Scientist: The target is a DUF3077 domain-containing protein from Pseudomonas: MIKIVPDPPRPLIHTPYFSIHSDISPHDALTQARELIRAVAQTLDEHCCAHAGEPGLSRLAHTAQAAESAAILLQHASERMSAEGEIA

The starting antibody Fv, numbered sequentially along each chain, is: VH: EVQLVQSGAEVKKPGASVKVSCKASGYTFTSYNIHWVRQAPGQGLEWIGGISPSYGLAYYRRKFQGRVTMTADTSTSTVYMELSSLRSEDTAVYYCARLEYNRLTGTRWFSYWGQGTLVTVSS VL: DVQVTQSPSSLSASVGDRVTITCRSSQSNSDEDGGNGASWYLHKPGKAPQLLIYDASTRASGVPDRFSGSGSGTDFTLTISSLQPEDFATYYCLQFIDYIFTFGQGTKVEIK

Predicted complex (target, then binder):
Amino acid sequence: MIKIVPDPPRPLIHTPYFSIHSDISPHDALTQARELIRAVAQTLDEHCCAHAGEPGLSRLAHTAQAAESAAILLQHASERMSAEGEIA
Amino acid sequence: EVQLVQSGAEVKKPGASVKVSCKASGYTFTSYNIHWVRQAPGQGLEWIGGISPSYGLAYYRRKFQGRVTMTADTSTSTVYMELSSLRSEDTAVYYCARLEYNRLTGTRWFSYWGQGTLVTVSS
Amino acid sequence: DVQVTQSPSSLSASVGDRVTITCRSSQSNSDEDGGNGASWYLHKPGKAPQLLIYDASTRASGVPDRFSGSGSGTDFTLTISSLQPEDFATYYCLQFIDYIFTFGQGTKVEIK
């Protein structure tokens, strides 16, 4: 017996840069969010390295650090979700 | 075991260019930036710049801007540093080093170094 | 430009002596929350630099416990509690300030 594709249409959530299906698991969503914010943090960090000494760099450095902190929080949340799922 | 192996010694005339290679092994090449540091005779260590192999973005100390180019070849796990318009003051041992980065604290250091490449610029 | 000054520039010492080297930068990070740990390197002629201390006070793997680091902000200290024959070398501190790596000028530790 072939399993029928999910009953409701799978709505897409679009931005100029990506699309996701609305049924993405919480764990997969956290993983993808961590990868995106890690890439933002890396890009900002490398910009700061390339433009060292230019005015306004302190704000970008703070932004890069905030992005790294968010990536760490996402990783922690993802690990906690996996540990709780294993108990079930 | 992480290893950085550099190309051999070079002798150049003023005004020429030199290209030094640094081949990485024992780790995922695109996960770490490679930096270059030199030591001229009788002088201390001097940071030149670094490169991100994953993004191909290089960054340089201002004093070298315009004379140095760093590139990475992911297919051979090798970074290159090319220094142009050589002067006698560029005579030095050039080291590549892998950047370590504690993303939680923002601190950075160099734990793995190449063996060094002597570049001699003589008229 | 940021300058990093080590003190002293050189010293003479005997095996067993306690050695203290300081490292001071001319400015702090514009962002006080930025990385402010120094790293310390041992360098002998003909060899690559060897990491001793990173993150101000953390010993690198395989580094003997006679090496210790301390400090914060712009001021850092490397201490060798009991100098050994293999410790005669030039020592460099490294600070990362406003996205620029700056080495101290070096401290040469010579046998008395």
């Amino acid at each position: 017996m072939i399993k029928i594709v999910p009953d409701p249409p799978r709505p897409l959530i679009h931005t100029p840069y990506f699309s996701i299906h609305s049924d993405i698991s919480p764990h997969d969503a956290l993983t993808q969010a961590r990868e995106l914010i890690r890439a933002v943090a890396q890009t900002l960090d490398e910009h700061c390295c390339a433009h060292a000494g230019e005015p306004g760099l302190s704000r970008l450095a703070h932004t890069a650090q905030a992005a790294e902190s968010a990536a760490i929080l996402l990783q922690h949340a993802s690990e906690r979700m996996s540990a709780e799922g294993e108990i079930a | 075991e992480v290893q950085l192996v550099q190309s051999g010694a070079e002798v150049k005339k003023p005004g020429a260019s030199v290209k030094v290679s640094c081949k990485a092994s024992g780790y995922t090449f695109t996960s770490y930036n490679i930096h270059w540091v030199r030591q001229a005779p009788g002088q201390g260590l001097e940071w030149i710049g670094g490169i991100s192999p994953s993004y191909g973005l290089a960054y340089y100390r201002r004093k070298f801007q315009g004379r140095v180019t760093m590139t990475a070849d992911t297919s051979t796990s090798t970074v290159y540093m090319e220094l142009s318009s050589l002067r006698s003051e560029d005579t030095a041992v050039y080291y590549c080093a892998r950047l370590e980065y504690n993303r939680l604290t923002g601190t950075r250091w160099f734990s793995y170094w190449g063996q060094g490449t002597l570049v001699t610029v003589s008229s | 430009d940021v300058q990093v000054t080590q003190s002293p520039s050189s010293l003479s010492a005997s095996v067993g002596d306690r050695v203290t080297i300081t490292c001071r930068s001319s400015q702090s990070n514009s962002d006080e929350d930025g990385g402010n740990g120094a790293s310390w390197y041992l360098h002998k002629p003909g060899k690559a630099p060897q990491l001793l201390i990173y993150d101000a006070s953390t010993r690198a793997s395989g580094v003997p416990d006679r090496f210790s680091g301390s400090g914060s902000g712009t001021d850092f200290t490397l201490t060798i509690s009991s100098l050994q024959p293999e410790d005669f070398a030039t020592y460099y501190c490294l600070q990362f300030i406003d996205y620029i790596f700056t080495f101290g000028q070096g401290t040469k530790v010579e046998i008395k």

Colleague: All structures and outcomes here are computed predictions, judged at the binding interface, rather than measurements.

Scientist: Light I100 rests against target A52. What would you expect from light I100E?

Colleague: Expect weaker binding, likely. The variant has no reliable predicted placement. Putting a charge beside alanine's methyl group probably spoils a nonpolar contact.

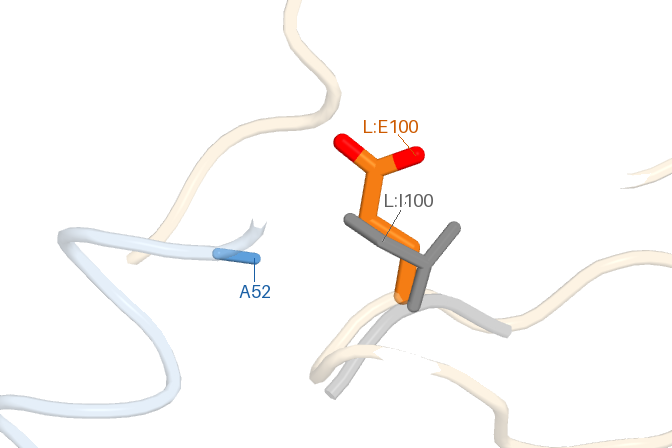
Light I100E overlaid on the earlier pose near target A52, with the old side chain gray, the new one orange and target residues blue. These views use one predicted model apiece and draw its polar contacts as dashes; the text goes by what most predictions agree on, which may be fewer bonds.

Scientist: Heavy Y55 lies against target Q42 and E46, and light Y99 against target C48, C49 and A61. Would heavy Y55H + light Y99W be a stronger or a weaker candidate?

Colleague: Neither; it is predicted to be equivalent, so the start remains the incumbent. The histidine keeps target Q42 and hydrogen-bonds to E46, while the tryptophan adds target D45 and A52. Contacts elsewhere are both gained and lost. Both new rings seem able to stand in for tyrosine.

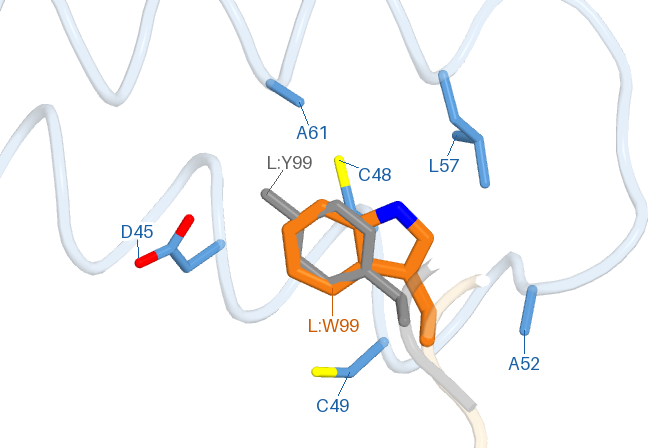
Light Y99W with target D45, C48, C49, A52, L57 and A61.

Scientist: Heavy R108 forms a salt bridge with target D45, and light D98 grazes target A52. Would you expect heavy R108E + light D98S to help?

Colleague: No, it is expected to hinder engagement severely, and no convincing complex emerges. The likely cause is an acid facing target D45 where a positive charge had been, though the two mutations aren't separated.

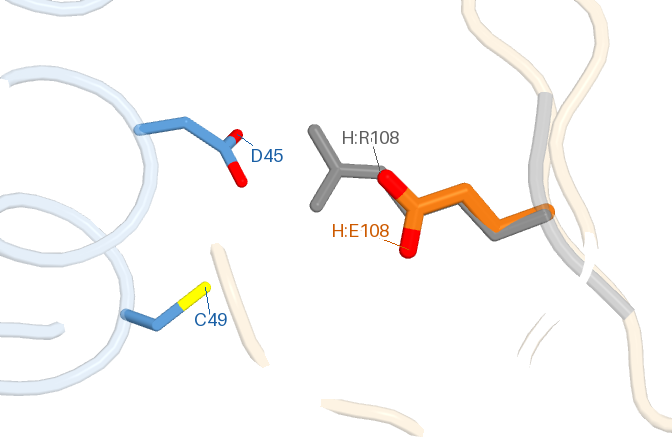
Heavy R108E overlaid on the earlier pose near target D45 and C49.

Scientist: What would you expect from light Y99V, replacing the ring that covers target C48, C49 and A61?

Colleague: Expect much weaker binding, with no dependable bound arrangement. Valine is hydrophobic, but probably too short to span that patch.

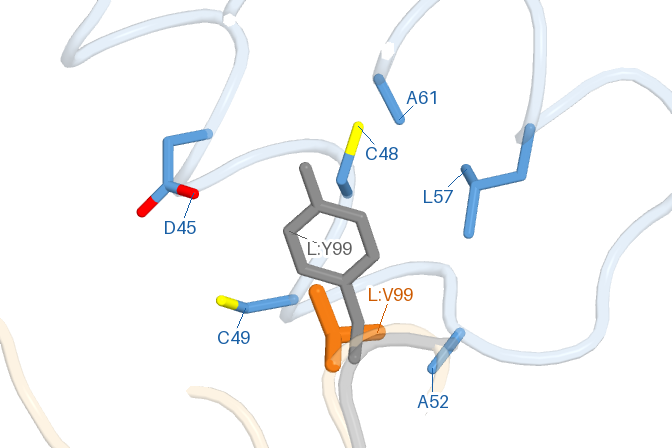
Light Y99V overlaid on the earlier pose near target C48, C49 and A61.

Scientist: Light D31 touches and hydrogen-bonds to target H62, while light D33 has no consistent partner. Would light D31T + D33Y be stronger or weaker?

Colleague: Stronger, by prediction, and it becomes the incumbent. Light T31 loses the contact, but light Y33 settles against target Q65. The ring may bury more surface, and shedding two acids may suit a site carrying several of its own. Neither mutation can take sole credit.

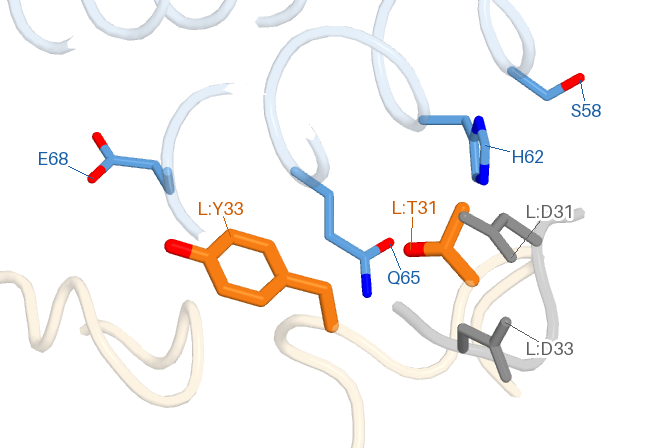
Light D31T + D33Y with target S58, H62, Q65 and E68.

Scientist: Heavy R108 pairs with target D45, and light I100 meets target A52. Would heavy R108L + light I100F help engagement?

Colleague: No, it is predicted to hinder it greatly, leaving the binder's placement uncertain. Both variants that remove this arginine fare very badly, which suggests its salt bridge matters, although each carries a second mutation.

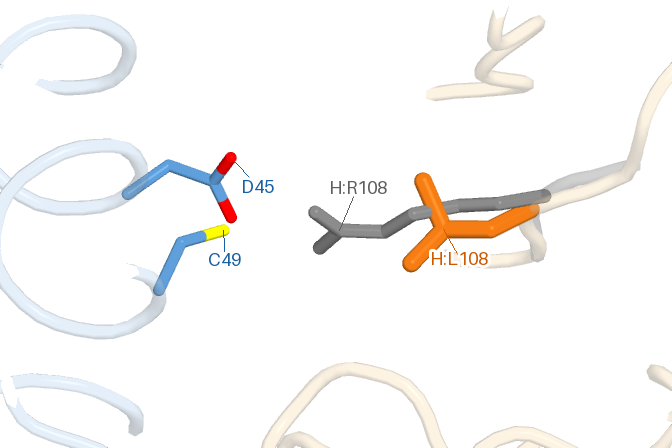
Heavy R108L overlaid on the earlier pose near target D45 and C49.

Scientist: Heavy L57 sits against target E46 and A50, and heavy Y59 against target C49 and A50. What would you expect from heavy L57I + Y59L?

Colleague: Expect far weaker binding. There is no trustworthy complex to inspect, but branched side chains may fit this stretch of helix poorly in place of a flat ring and a differently shaped leucine. Either mutation could be responsible.

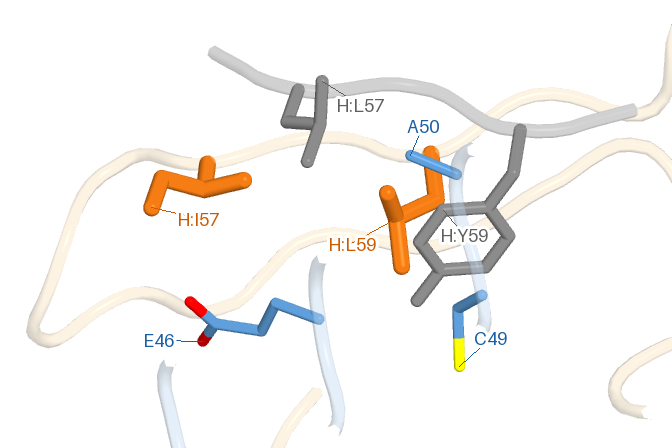
Heavy L57I + Y59L with target E46, C49 and A50.

Scientist: Heavy Y59 covers target C49 and A50, while light T31 has no regular contact. Would heavy Y59Q + light T31D be stronger or weaker?

Colleague: Weaker, the prediction suggests. Glutamine keeps both contacts and hydrogen-bonds to the backbone of target C49, while the aspartate only brushes target S58 and H62. Target E46 trades its hydrogen bond from heavy S52 to heavy N33, and heavy R103 gains one to target Q42. Losing the ring or restoring the acid may outweigh the added bonds.

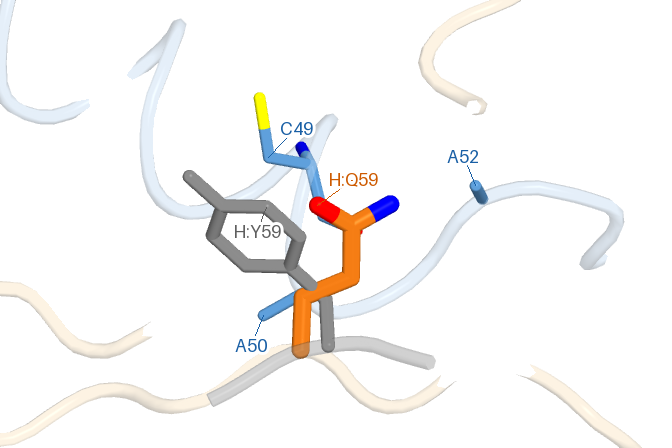
Heavy Y59Q with target C49, A50 and A52.

Scientist: Heavy S52 hydrogen-bonds to target E46, near heavy Y59 on target C49 and A50. Would you expect heavy S52Y + Y59I to help?

Colleague: No, predicted engagement falls sharply, and the binder finds no convincing position. The extra bulk at heavy 52 or the missing ring at heavy 59 could explain it.

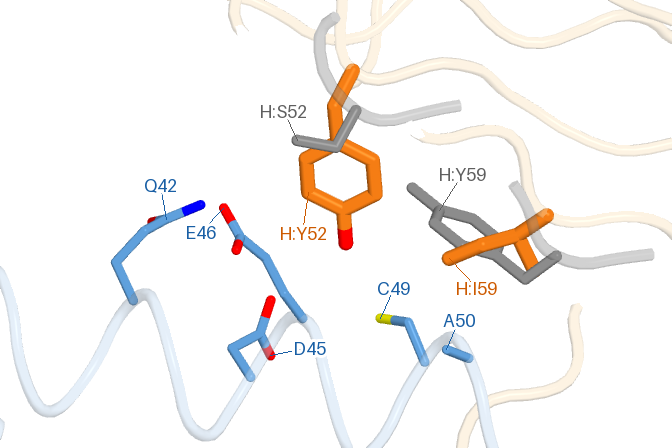
Heavy S52Y + Y59I with target Q42, D45, E46, C49 and A50.

Scientist: With heavy S52 bonded to target E46 and light Y33 against target Q65, what would you expect from heavy S52Y + light Y33W?

Colleague: Expect roughly unchanged binding, so the incumbent stays. Heavy Y52 lies against target Q42 and E46 and hydrogen-bonds to D45, while light W33 reaches target Q65 and E68. Tyrosine can apparently fit at heavy 52, which points toward heavy Y59I as the previous variant's problem.

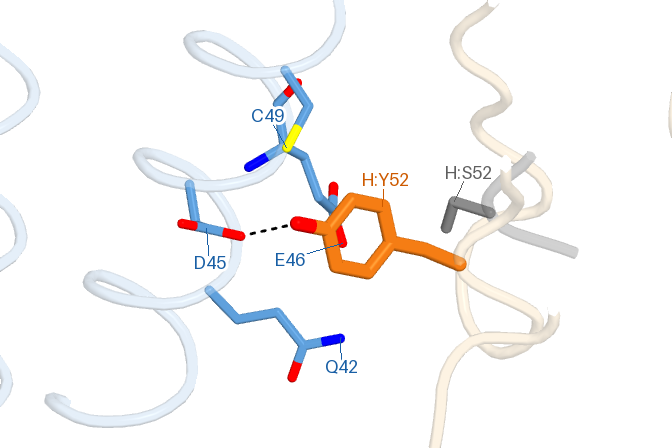
Heavy S52Y with target Q42, D45, E46 and C49.

Scientist: Heavy Y101 only skims target D45. Would heavy Y101K be a stronger or a weaker candidate?

Colleague: Stronger, as modelled, and it is the new incumbent. Lysine forms a salt bridge with target D45, so a matching charge probably serves better than a loosely placed ring. Light Y99 also gains a hydrogen bond to that aspartate, and light T31 now touches target A61 and hydrogen-bonds to H62.

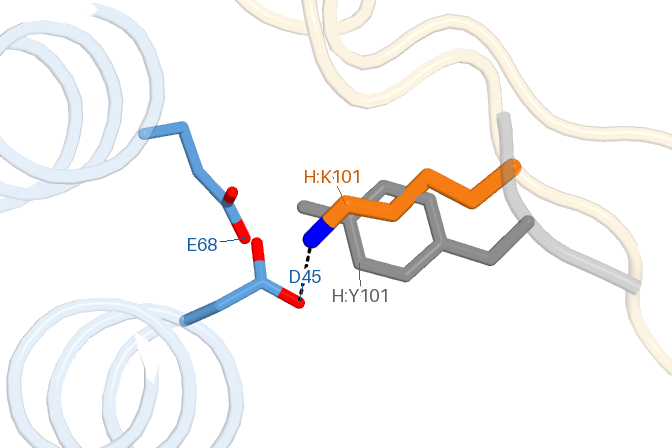
Heavy Y101K with target D45 and E68.

Scientist: Light S30 hardly reaches target S58. Would light S30T help the binder engage?

Colleague: No, predicted engagement is unaffected. Threonine makes the same glancing contact, so its extra methyl group seems to add little.

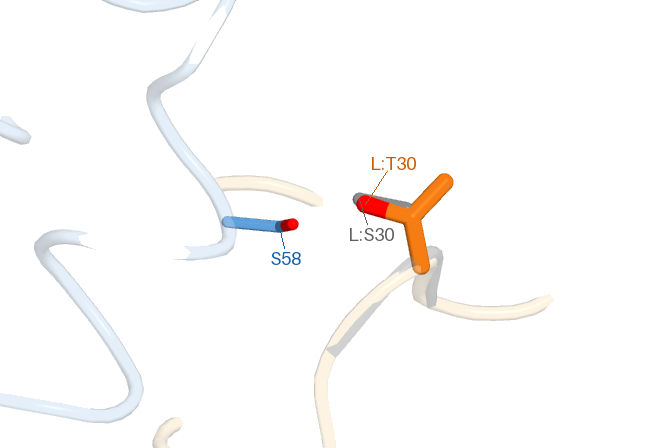
Light S30T with target S58.

Scientist: What would you expect from light I100W, where isoleucine leans on target A52?

Colleague: Expect about the same binding. Tryptophan still meets target A52, now joined by light Y99. Elsewhere, target E46 swaps hydrogen-bond partners and contacts with target R38 and H62 drop away. A larger hydrophobic group seems tolerated, but alanine offers it little more to cover.

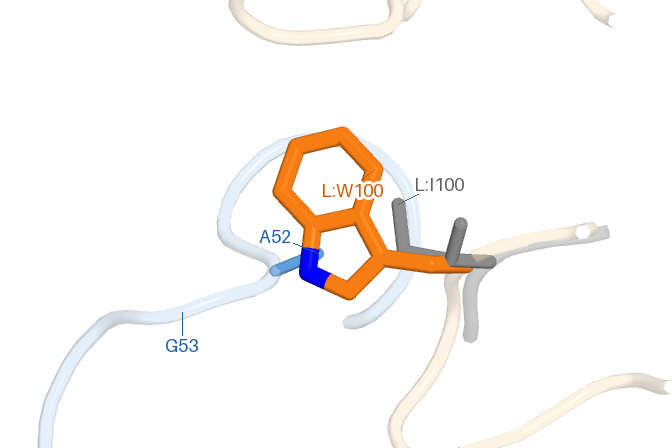
Light I100W with target A52 and G53.

Scientist: Heavy S54 brushes target Q42. Would heavy S54D be stronger or weaker?

Colleague: Neither; the predictions are about level. The aspartate finds no lasting partner, and light T31 loses its contacts with target A61 and H62. These contacts apparently contribute little.

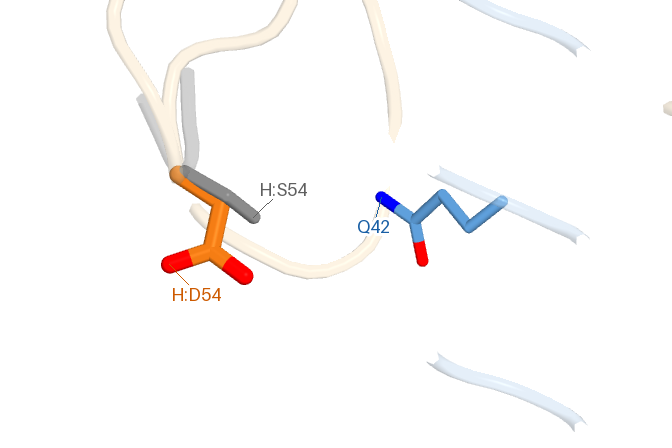
Heavy S54D with target Q42.

Scientist: Light Y99 hydrogen-bonds to target D45 and covers C48, C49 and A61. Would you expect light Y99L to help?

Colleague: No, it is predicted to hinder engagement. Leucine keeps target C48 and C49 and adds A52, but loses A61 and the bond to D45. Light Y33 picks up target D45 and A64, while light T31 lets go of target A61 and H62. Leucine probably fills this patch better than valine, yet less well than an aromatic ring.

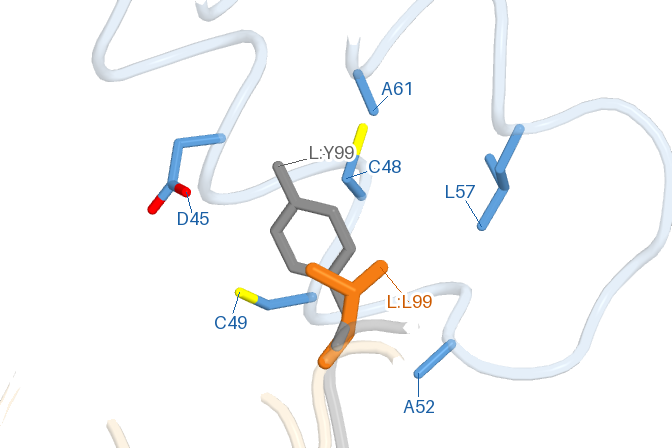
Light Y99L with target D45, C48, C49, A52, L57 and A61.

Scientist: In the incumbent, heavy Y55 just grazes target E46, as light E32 does target H62. What would you expect from heavy Y55S + light E32S?

Colleague: Expect stronger binding, and it becomes the incumbent. Heavy S55 hydrogen-bonds to target E46, while light S32 has no stable contact. Heavy R103 gains a backbone hydrogen bond to target Q65, and light Y33 meets target H62 as light T31 loses its bond there. A short hydroxyl may suit the target's glutamate, and dropping another acid may ease repulsion, but their shares are unknown.

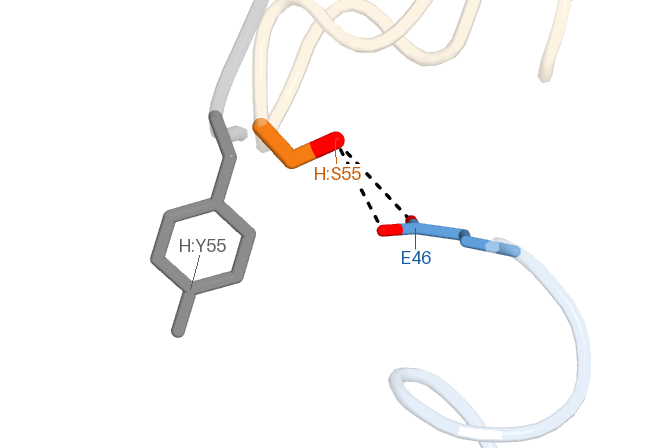
Heavy Y55S with target E46.

Scientist: Heavy S54 now hydrogen-bonds to target Q42, and light S30 has no regular partner. Would heavy S54E + light S30T be stronger or weaker?

Colleague: Neither; as modelled, it is equivalent. Glutamate keeps the bond to target Q42, and the threonine's backbone hydrogen-bonds to target S58 and H62. The contacts don't explain why those extra bonds bring no gain.

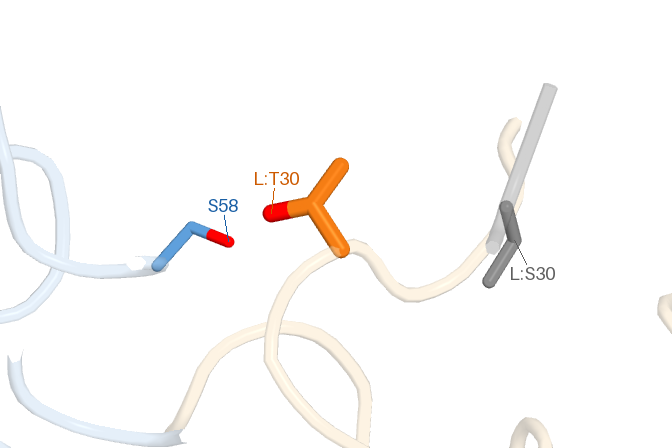
Light S30T near target S58, with the earlier binder overlaid on the new pose.

Scientist: Heavy S54 bonds to target Q42, while heavy G106 only skims target Q65. Would heavy S54G + G106M help engagement?

Colleague: No, predicted engagement stays about the same. Glycine gives up the bond, while methionine lies against target Q65 and E68. Target Q65 loses hydrogen bonds from the backbones of heavy R103 and L104 and gains one from that of light Y33. The gains and losses may cancel.

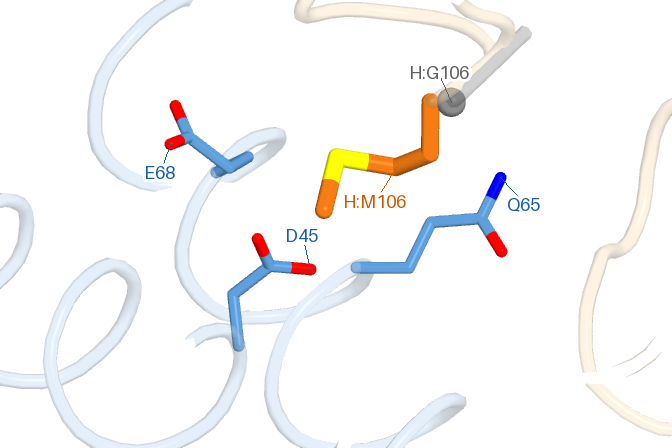
Heavy G106M with target D45, Q65 and E68.

Scientist: Which design comes out best overall?

Colleague: The incumbent, carrying heavy Y55S + Y101K and light D31T + E32S + D33Y. It is predicted to be far better than the start, with moderate confidence in its interface. Its sequence is: VH: EVQLVQSGAEVKKPGASVKVSCKASGYTFTSYNIHWVRQAPGQGLEWIGGISPSSGLAYYRRKFQGRVTMTADTSTSTVYMELSSLRSEDTAVYYCARLEKNRLTGTRWFSYWGQGTLVTVSS VL: DVQVTQSPSSLSASVGDRVTITCRSSQSNSTSYGGNGASWYLHKPGKAPQLLIYDASTRASGVPDRFSGSGSGTDFTLTISSLQPEDFATYYCLQFIDYIFTFGQGTKVEIK

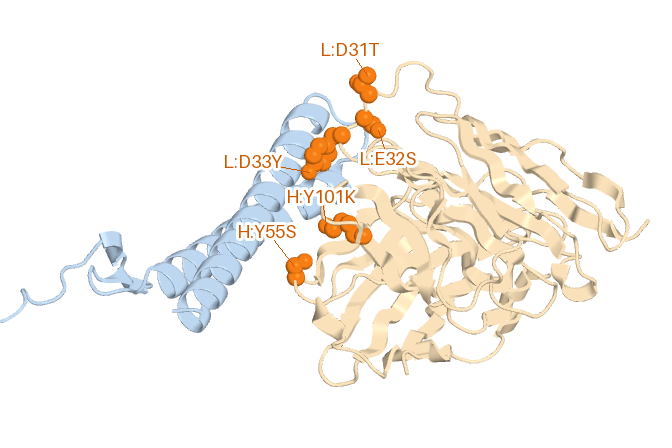
The whole final complex, with the target pale blue, the binder pale orange and the side chains that differ from the start as orange spheres.

Scientist: So what does this target want from a binder?

Colleague: The predictions favor positive charges in CDR-H3, with heavy K101 and R108 paired to target D45 and heavy R103 to target E68. They favor aromatic rings at light 99 and heavy 59, over the patch around target C49, and a hydrophobic side chain at light 100 against target A52. The best design also sets small hydroxyl-bearing residues from CDR-H2 against target Q42 and E46, and a ring at light 33 against target H62 and Q65, in a CDR-L1 with fewer acids. They argue against removing heavy R108, replacing the rings at light 99 or heavy 59 with smaller nonaromatic side chains, and putting an acid at light 100.